The target is the HTH-type transcriptional repressor KstR2 C-terminal domain-containing protein from Nocardia.

Target sequence: MSSRQFYEEFTGRESLLLELFALIDRESRTAVLASLEQSTEETALQRIDSAIRAYVQSIGTDMRRARVVLVEVVGAGTKVEKMRGESRRAWSSVLARAAEDAALHGEIPTGDYDLRMLAIIGAVNYVVDEWSGVESRQPLDEVIRVLSRIIVGAIRA

Starting nanobody, numbered sequentially along the chain: EVQLVESGGGVVQPGGSLRLSCAASGFTVSDDFMSWVRQAPGKGPEWVSSIIGEPDTKFYADSVKGRFTISRDNSKNTLYLQMNSLRPEDTALYYCARDLLGDDRDEADVSSQGTLVTVSS

Every structure and binding outcome here comes from computation, and none has been measured.

## Variant 1: Asp106

Does the nanobody bind worse after p.Asp106Phe than the starting design, our first reference?

Prediction: Yes, it binds worse. The swap replaces an acid with an aromatic ring in CDR3, the binder's third antigen-binding loop. Neither design is placed reliably on the target, so contacts cannot explain the drop.

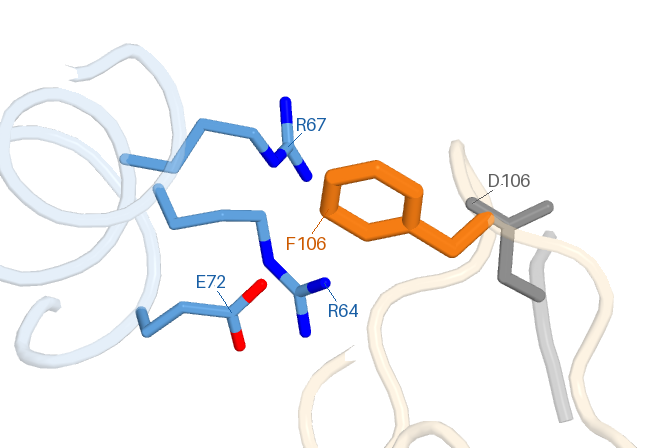
p.Asp106Phe with target Arg64, Arg67 and Glu72, showing the old side chain in gray, the new in orange and target residues in blue. Dashes in these pictures mark polar contacts in a single prediction; some don't hold up in repeat predictions, and the text doesn't count them.

## Variant 2: Phe59 and Glu107

Is there any binding benefit from p.Phe59Met with p.Glu107His?

Prediction: No benefit, no harm. The binder trades a ring beside CDR2 for a flexible chain and loses a negative charge in CDR3. Its placement remains uncertain, and we cannot tell whether the swaps are neutral or cancel out.

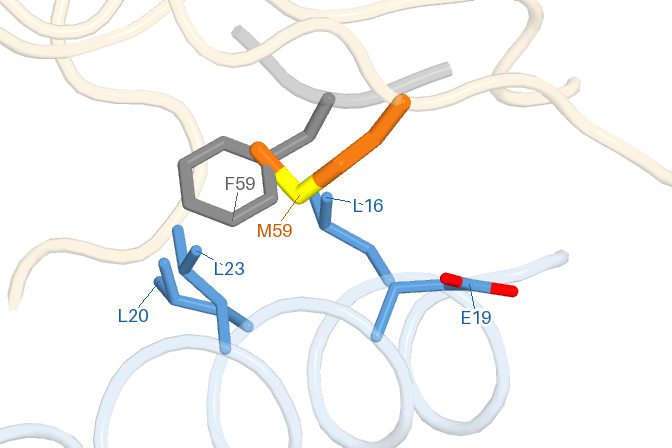
p.Phe59Met with target Leu16, Glu19, Leu20 and Leu23.

## Variant 3: Thr57 and Leu100

What do p.Thr57Leu and p.Leu100Pro together do to binding?

Prediction: They impair it. Proline might restrict the CDR3 backbone unfavorably, but there are no dependable contacts to compare, and the CDR2 swap could also be responsible.

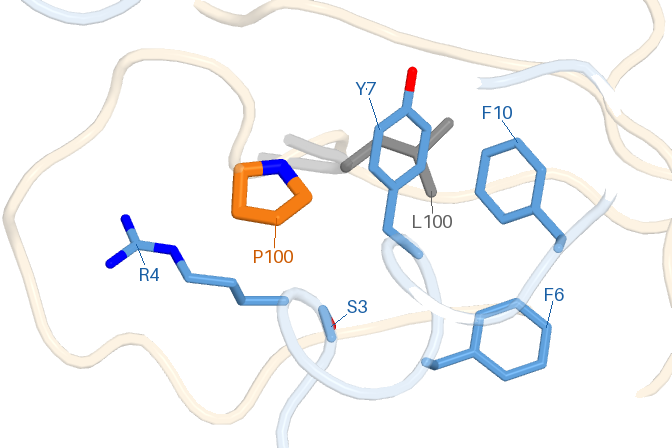
p.Leu100Pro with target Phe6, Tyr7 and Phe10.

## Variant 4: Asp32

Is the p.Asp32Tyr variant better, worse or the same as the reference?

Prediction: About the same. Exchanging this CDR1 acid for an aromatic side chain still leaves it unclear how the binder docks. The starting design remains the reference.

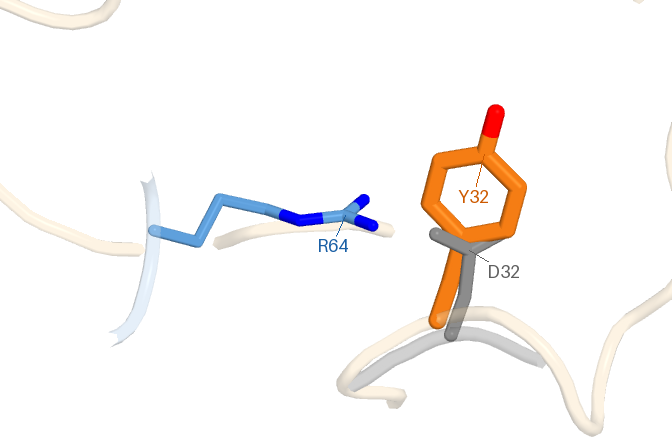
p.Asp32Tyr with target Arg64, the old binder overlaid on the new pose.

## Variant 5: Glu107

Does p.Glu107Gly make for a worse binder than the reference?

Prediction: No, it binds better. The complex now has a credible arrangement, in which the backbone of binder Gly107 hydrogen-bonds to target Ser3. Glycine's flexibility, or the removal of a charge, may let CDR3 settle against that helix. This variant becomes the reference.

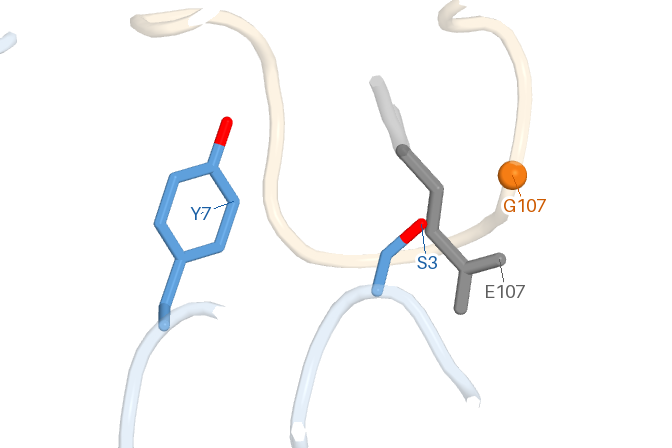
p.Glu107Gly with target Ser3 and Tyr7.

## Variant 6: Asp104

Does binding gain anything from p.Asp104Pro?

Prediction: Nothing, it is a liability. Binder Asp104 only grazes target Ser3 and Arg4, yet with proline the nanobody can no longer be placed reliably. With so little direct contact at stake, a constraint on loop shape is a plausible cause.

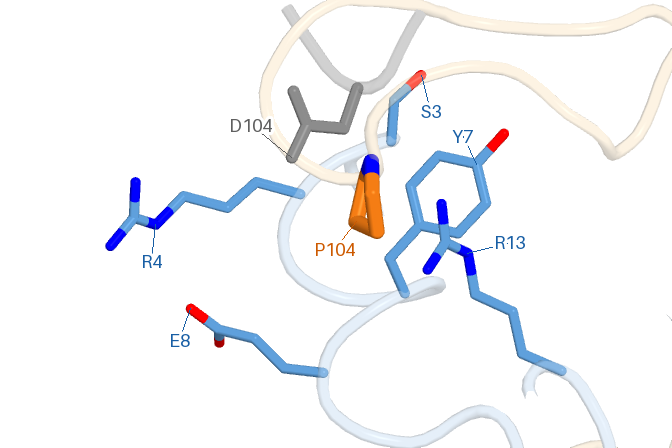
p.Asp104Pro overlaid on the earlier design's pose, with target Ser3, Arg4 and Tyr7.

## Variant 7: Gly102

How does p.Gly102Arg affect binding?

Prediction: It impairs binding. Binder Gly102 lightly brushes target Tyr7 and Glu72, and with arginine the docking becomes uncertain. Although arginine could in principle pair with that glutamate, the loop may need glycine's small size or flexibility here.

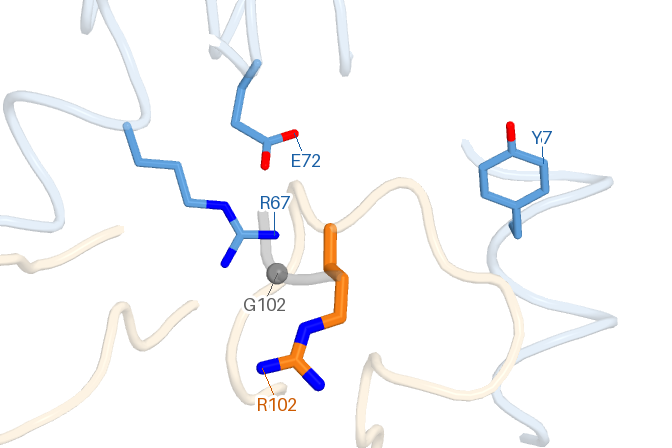
p.Gly102Arg with target Tyr7, Arg67 and Glu72.

## Variant 8: Asp32 and Phe33

Is binding better, worse or the same with p.Asp32Trp and p.Phe33Tyr?

Prediction: About the same. Binder Asp32 forms a salt bridge with target Arg64, which Trp32 hardly reaches. Binder Phe33 rests on target Leu16 and Leu20, whereas Tyr33 lies against Arg64, and binder Phe59 picks up Leu16. The gains may offset the losses, and neither swap is kept.

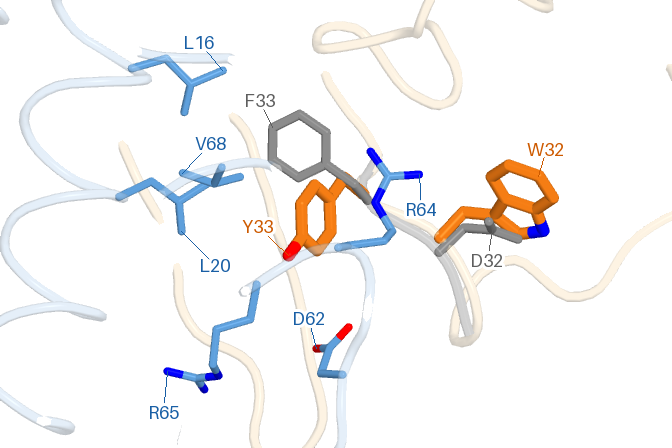
p.Phe33Tyr and p.Asp32Trp with target Leu16, Leu20 and Arg64.

## Variant 9: Asp103

Is the nanobody a worse binder after p.Asp103Leu?

Prediction: No, it binds far better. Binder Asp103 makes only glancing contact with target Arg67. With leucine, the nanobody shifts position and the new side chain nestles against target Arg64, Val68 and Glu72.

That patch looks charged in the sequence, but valine and the carbon stems of arginine and glutamate offer a nonpolar surface. Leucine probably covers it without the cost of burying an acid. The swap joins Gly107 in the new reference.

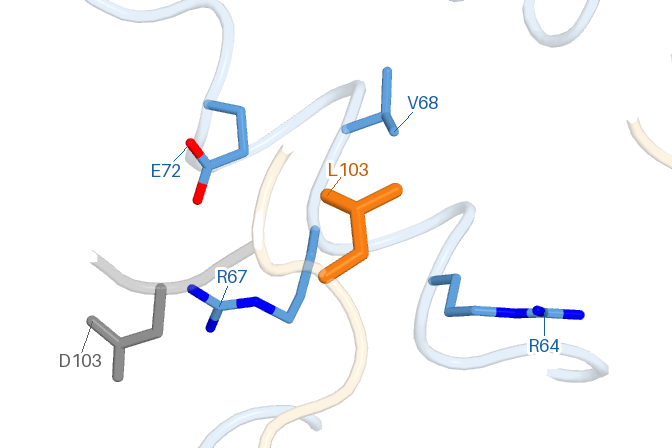
p.Asp103Leu with target Arg64, Arg67, Val68 and Glu72, the old binder overlaid on the new pose.

## Variant 10: Leu101

Is there any benefit from p.Leu101Ile?

Prediction: None, it is a liability. Binder Leu101 contacts target Phe10, Leu16 and Leu17, while isoleucine keeps only Leu16. Binder Arg105 also loses a hydrogen bond to the backbone of target Gly133. Isoleucine is the same size as leucine but branches closer to the backbone, which may limit its reach into this hydrophobic patch.

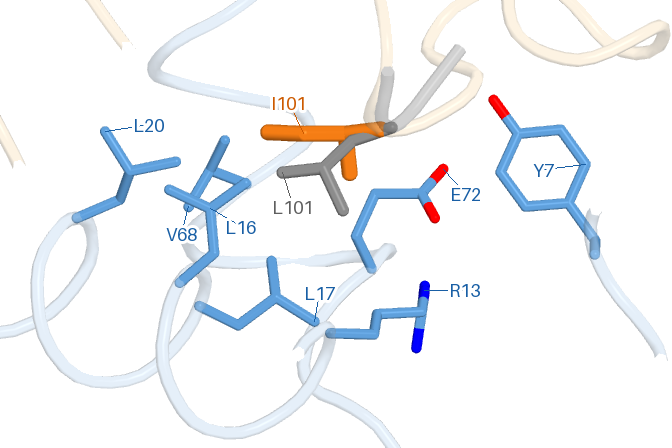
p.Leu101Ile with target Leu16, Leu17 and Leu20.

## Variant 11: Phe33 and Asp109

What happens to binding with p.Phe33Leu and p.Asp109Thr?

Prediction: It is enhanced. Binder Leu33 keeps phenylalanine's contact with target Leu20 but gives up Leu16, and binder Ile52 now meets Leu20 too. In CDR3, Asp109 skims target Ser3, Arg4 and Tyr7, while Thr109 skims only Ser3.

A smaller residue at 33 may let CDR2 approach the target, though the effects of the two swaps cannot be separated. Both are carried into the new reference.

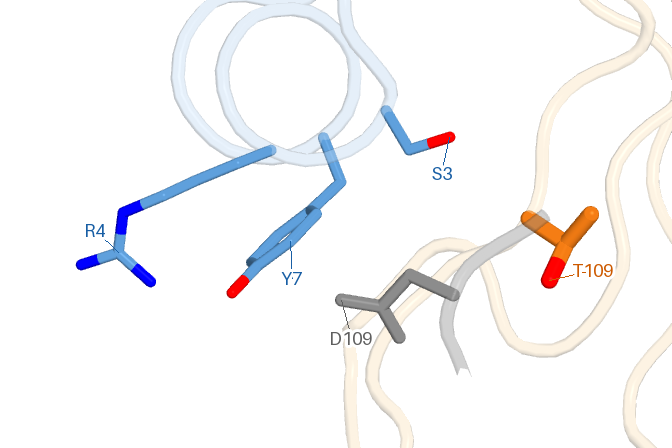
p.Asp109Thr with target Ser3, Arg4 and Tyr7.

## Variant 12: Ala108

Does the p.Ala108Val variant bind better, worse or the same as the reference?

Prediction: About the same. The backbone of binder Ala108 hydrogen-bonds to target Ser3, whereas valine makes only faint contact there. The contacts do not explain why that loss is tolerated. Alanine stays.

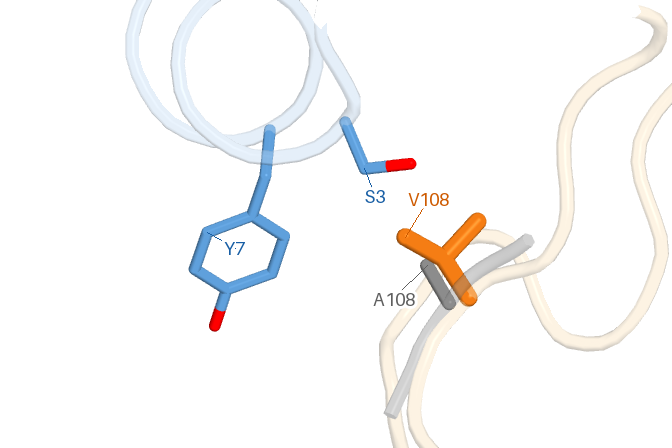
p.Ala108Val with target Ser3 and Tyr7.

## Variant 13: Leu101

Is binding worse after p.Leu101His?

Prediction: Yes, it is worse. In this reference, binder Leu101 sits against target Leu16 and Leu17. Histidine turns to target Leu20 and Val68, and binder Leu103 loses its own hold on Val68. A new salt bridge from binder Asp99 to target Arg64 apparently cannot compensate. Both histidine and isoleucine give up target Leu17, suggesting that leucine's fit there matters.

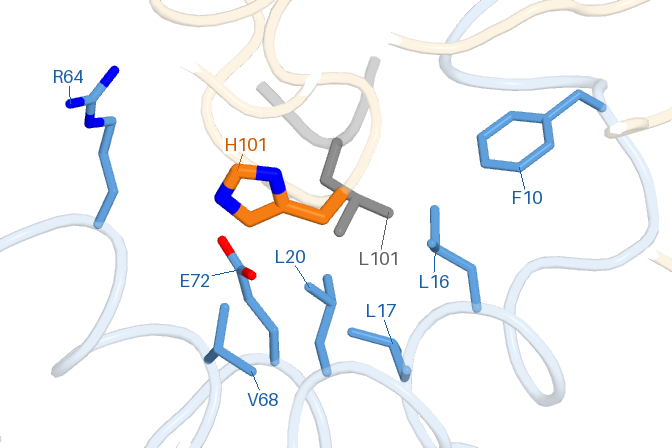
p.Leu101His with target Leu16, Leu17, Leu20 and Val68.

## Variant 14: Phe59

Does p.Phe59Leu bring any binding benefit?

Prediction: None, it does harm. Binder Phe59 spans Glu19, Leu20 and Leu23 along a target helix, and leucine no longer reaches Leu23. The broader ring probably covers this surface better, and added packing between binder Leu103 and target Arg67 does not seem to make up for it.

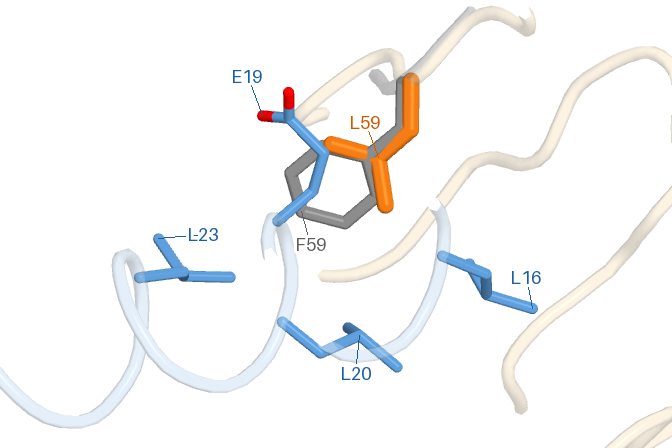
p.Phe59Leu with target Glu19, Leu20 and Leu23.

## Variant 15: Asp104

What does p.Asp104Lys do to binding?

Prediction: It impairs binding severely. In the current reference, binder Asp104 is only just in contact with target Arg64. Lysine presses against that arginine, bringing two positive charges together. Their repulsion likely outweighs the extra contact, so even a marginal position can be costly to change.

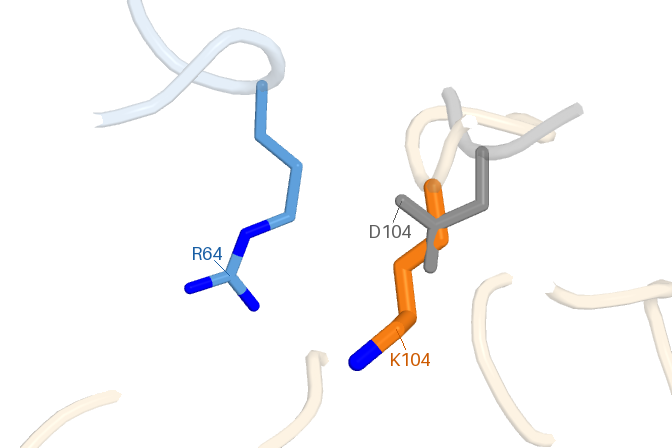
p.Asp104Lys with target Arg64.

## Variant 16: Leu103 and Arg105

Is the variant with p.Leu103Trp and p.Arg105Tyr better, worse or the same?

Prediction: Worse. Binder Trp103 still meets target Arg64 and Val68, but loses leucine's contact with Glu72 and the backbone hydrogen bond to Arg67. Binder Arg105 sits near the like charge of target Arg137, whereas Tyr105 leans on Arg67. Binder Leu101 also gains contact with target Arg13. Tryptophan may be too bulky, but neither swap can be blamed alone.

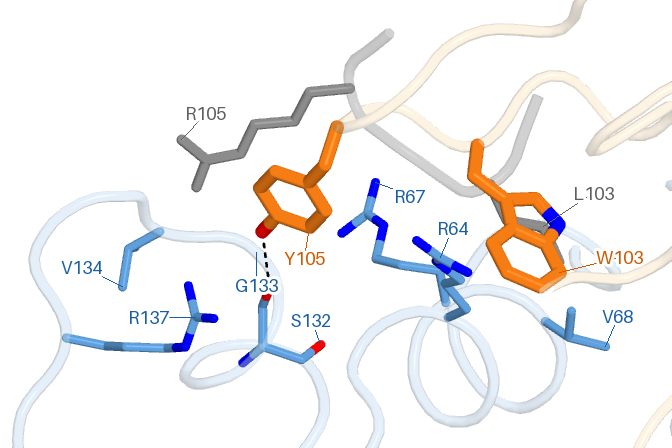
p.Leu103Trp and p.Arg105Tyr with target Arg64, Arg67, Val68 and Arg137.

## Variant 17: Leu103

Does p.Leu103Phe leave the nanobody binding worse than the reference?

Prediction: Yes, far worse. Like leucine, binder Phe103 lies against target Arg64, Val68 and Glu72, but its backbone hydrogen bond to target Arg67 is gone. The tryptophan variant loses the same bond, which suggests that an aromatic side chain here pushes the loop out of position.

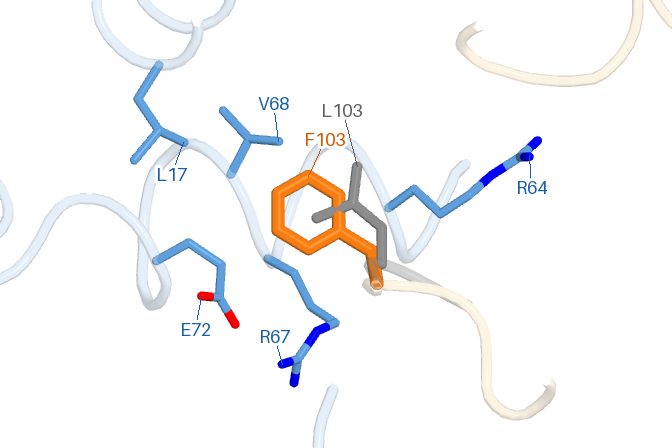
p.Leu103Phe with target Arg64, Arg67, Val68 and Glu72.

## The best design

The best design is variant 11, which carries p.Phe33Leu, p.Asp103Leu, p.Glu107Gly and p.Asp109Thr. It is predicted to bind far better than the start, with moderate confidence in the modelled interface.

Final sequence: EVQLVESGGGVVQPGGSLRLSCAASGFTVSDDLMSWVRQAPGKGPEWVSSIIGEPDTKFYADSVKGRFTISRDNSKNTLYLQMNSLRPEDTALYYCARDLLGLDRDGATVSSQGTLVTVSS

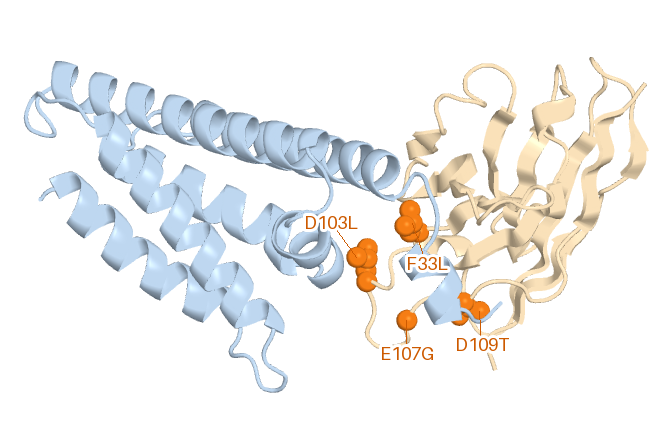
The whole final complex, with the target in pale blue, the binder in pale orange and side chains that differ from the start as orange spheres.

## What this target wants

The predictions favor well-fitted hydrophobic side chains along the target's helices. Binder Leu103 covers target Arg64, Val68 and Glu72 while its backbone bonds to Arg67. Binder Leu101 fits target Leu16 and Leu17, and the ring of binder Phe59 reaches from target Glu19 to Leu23. Binder Leu33 and Ile52 share target Leu20, although Leu33 is assessed only alongside Thr109.

Near the target's N terminus, the predictions favor glycine at binder position 107, with the backbones of binder Ala108 and Val110 bonding to target Ser3. The binder's framework residues Val37, Pro45, Trp47 and Tyr95 cover the patch around target Phe6 and Phe10, though no variant tests them.

Around target Arg64, the best model keeps the binder's acids, Asp32 in a salt bridge and Asp104 nearby. The predictions argue most strongly against lysine at binder position 104 and phenylalanine at 103. They also disfavor proline at 104, arginine at 102, phenylalanine at 106, isoleucine or histidine at 101, and leucine at 59.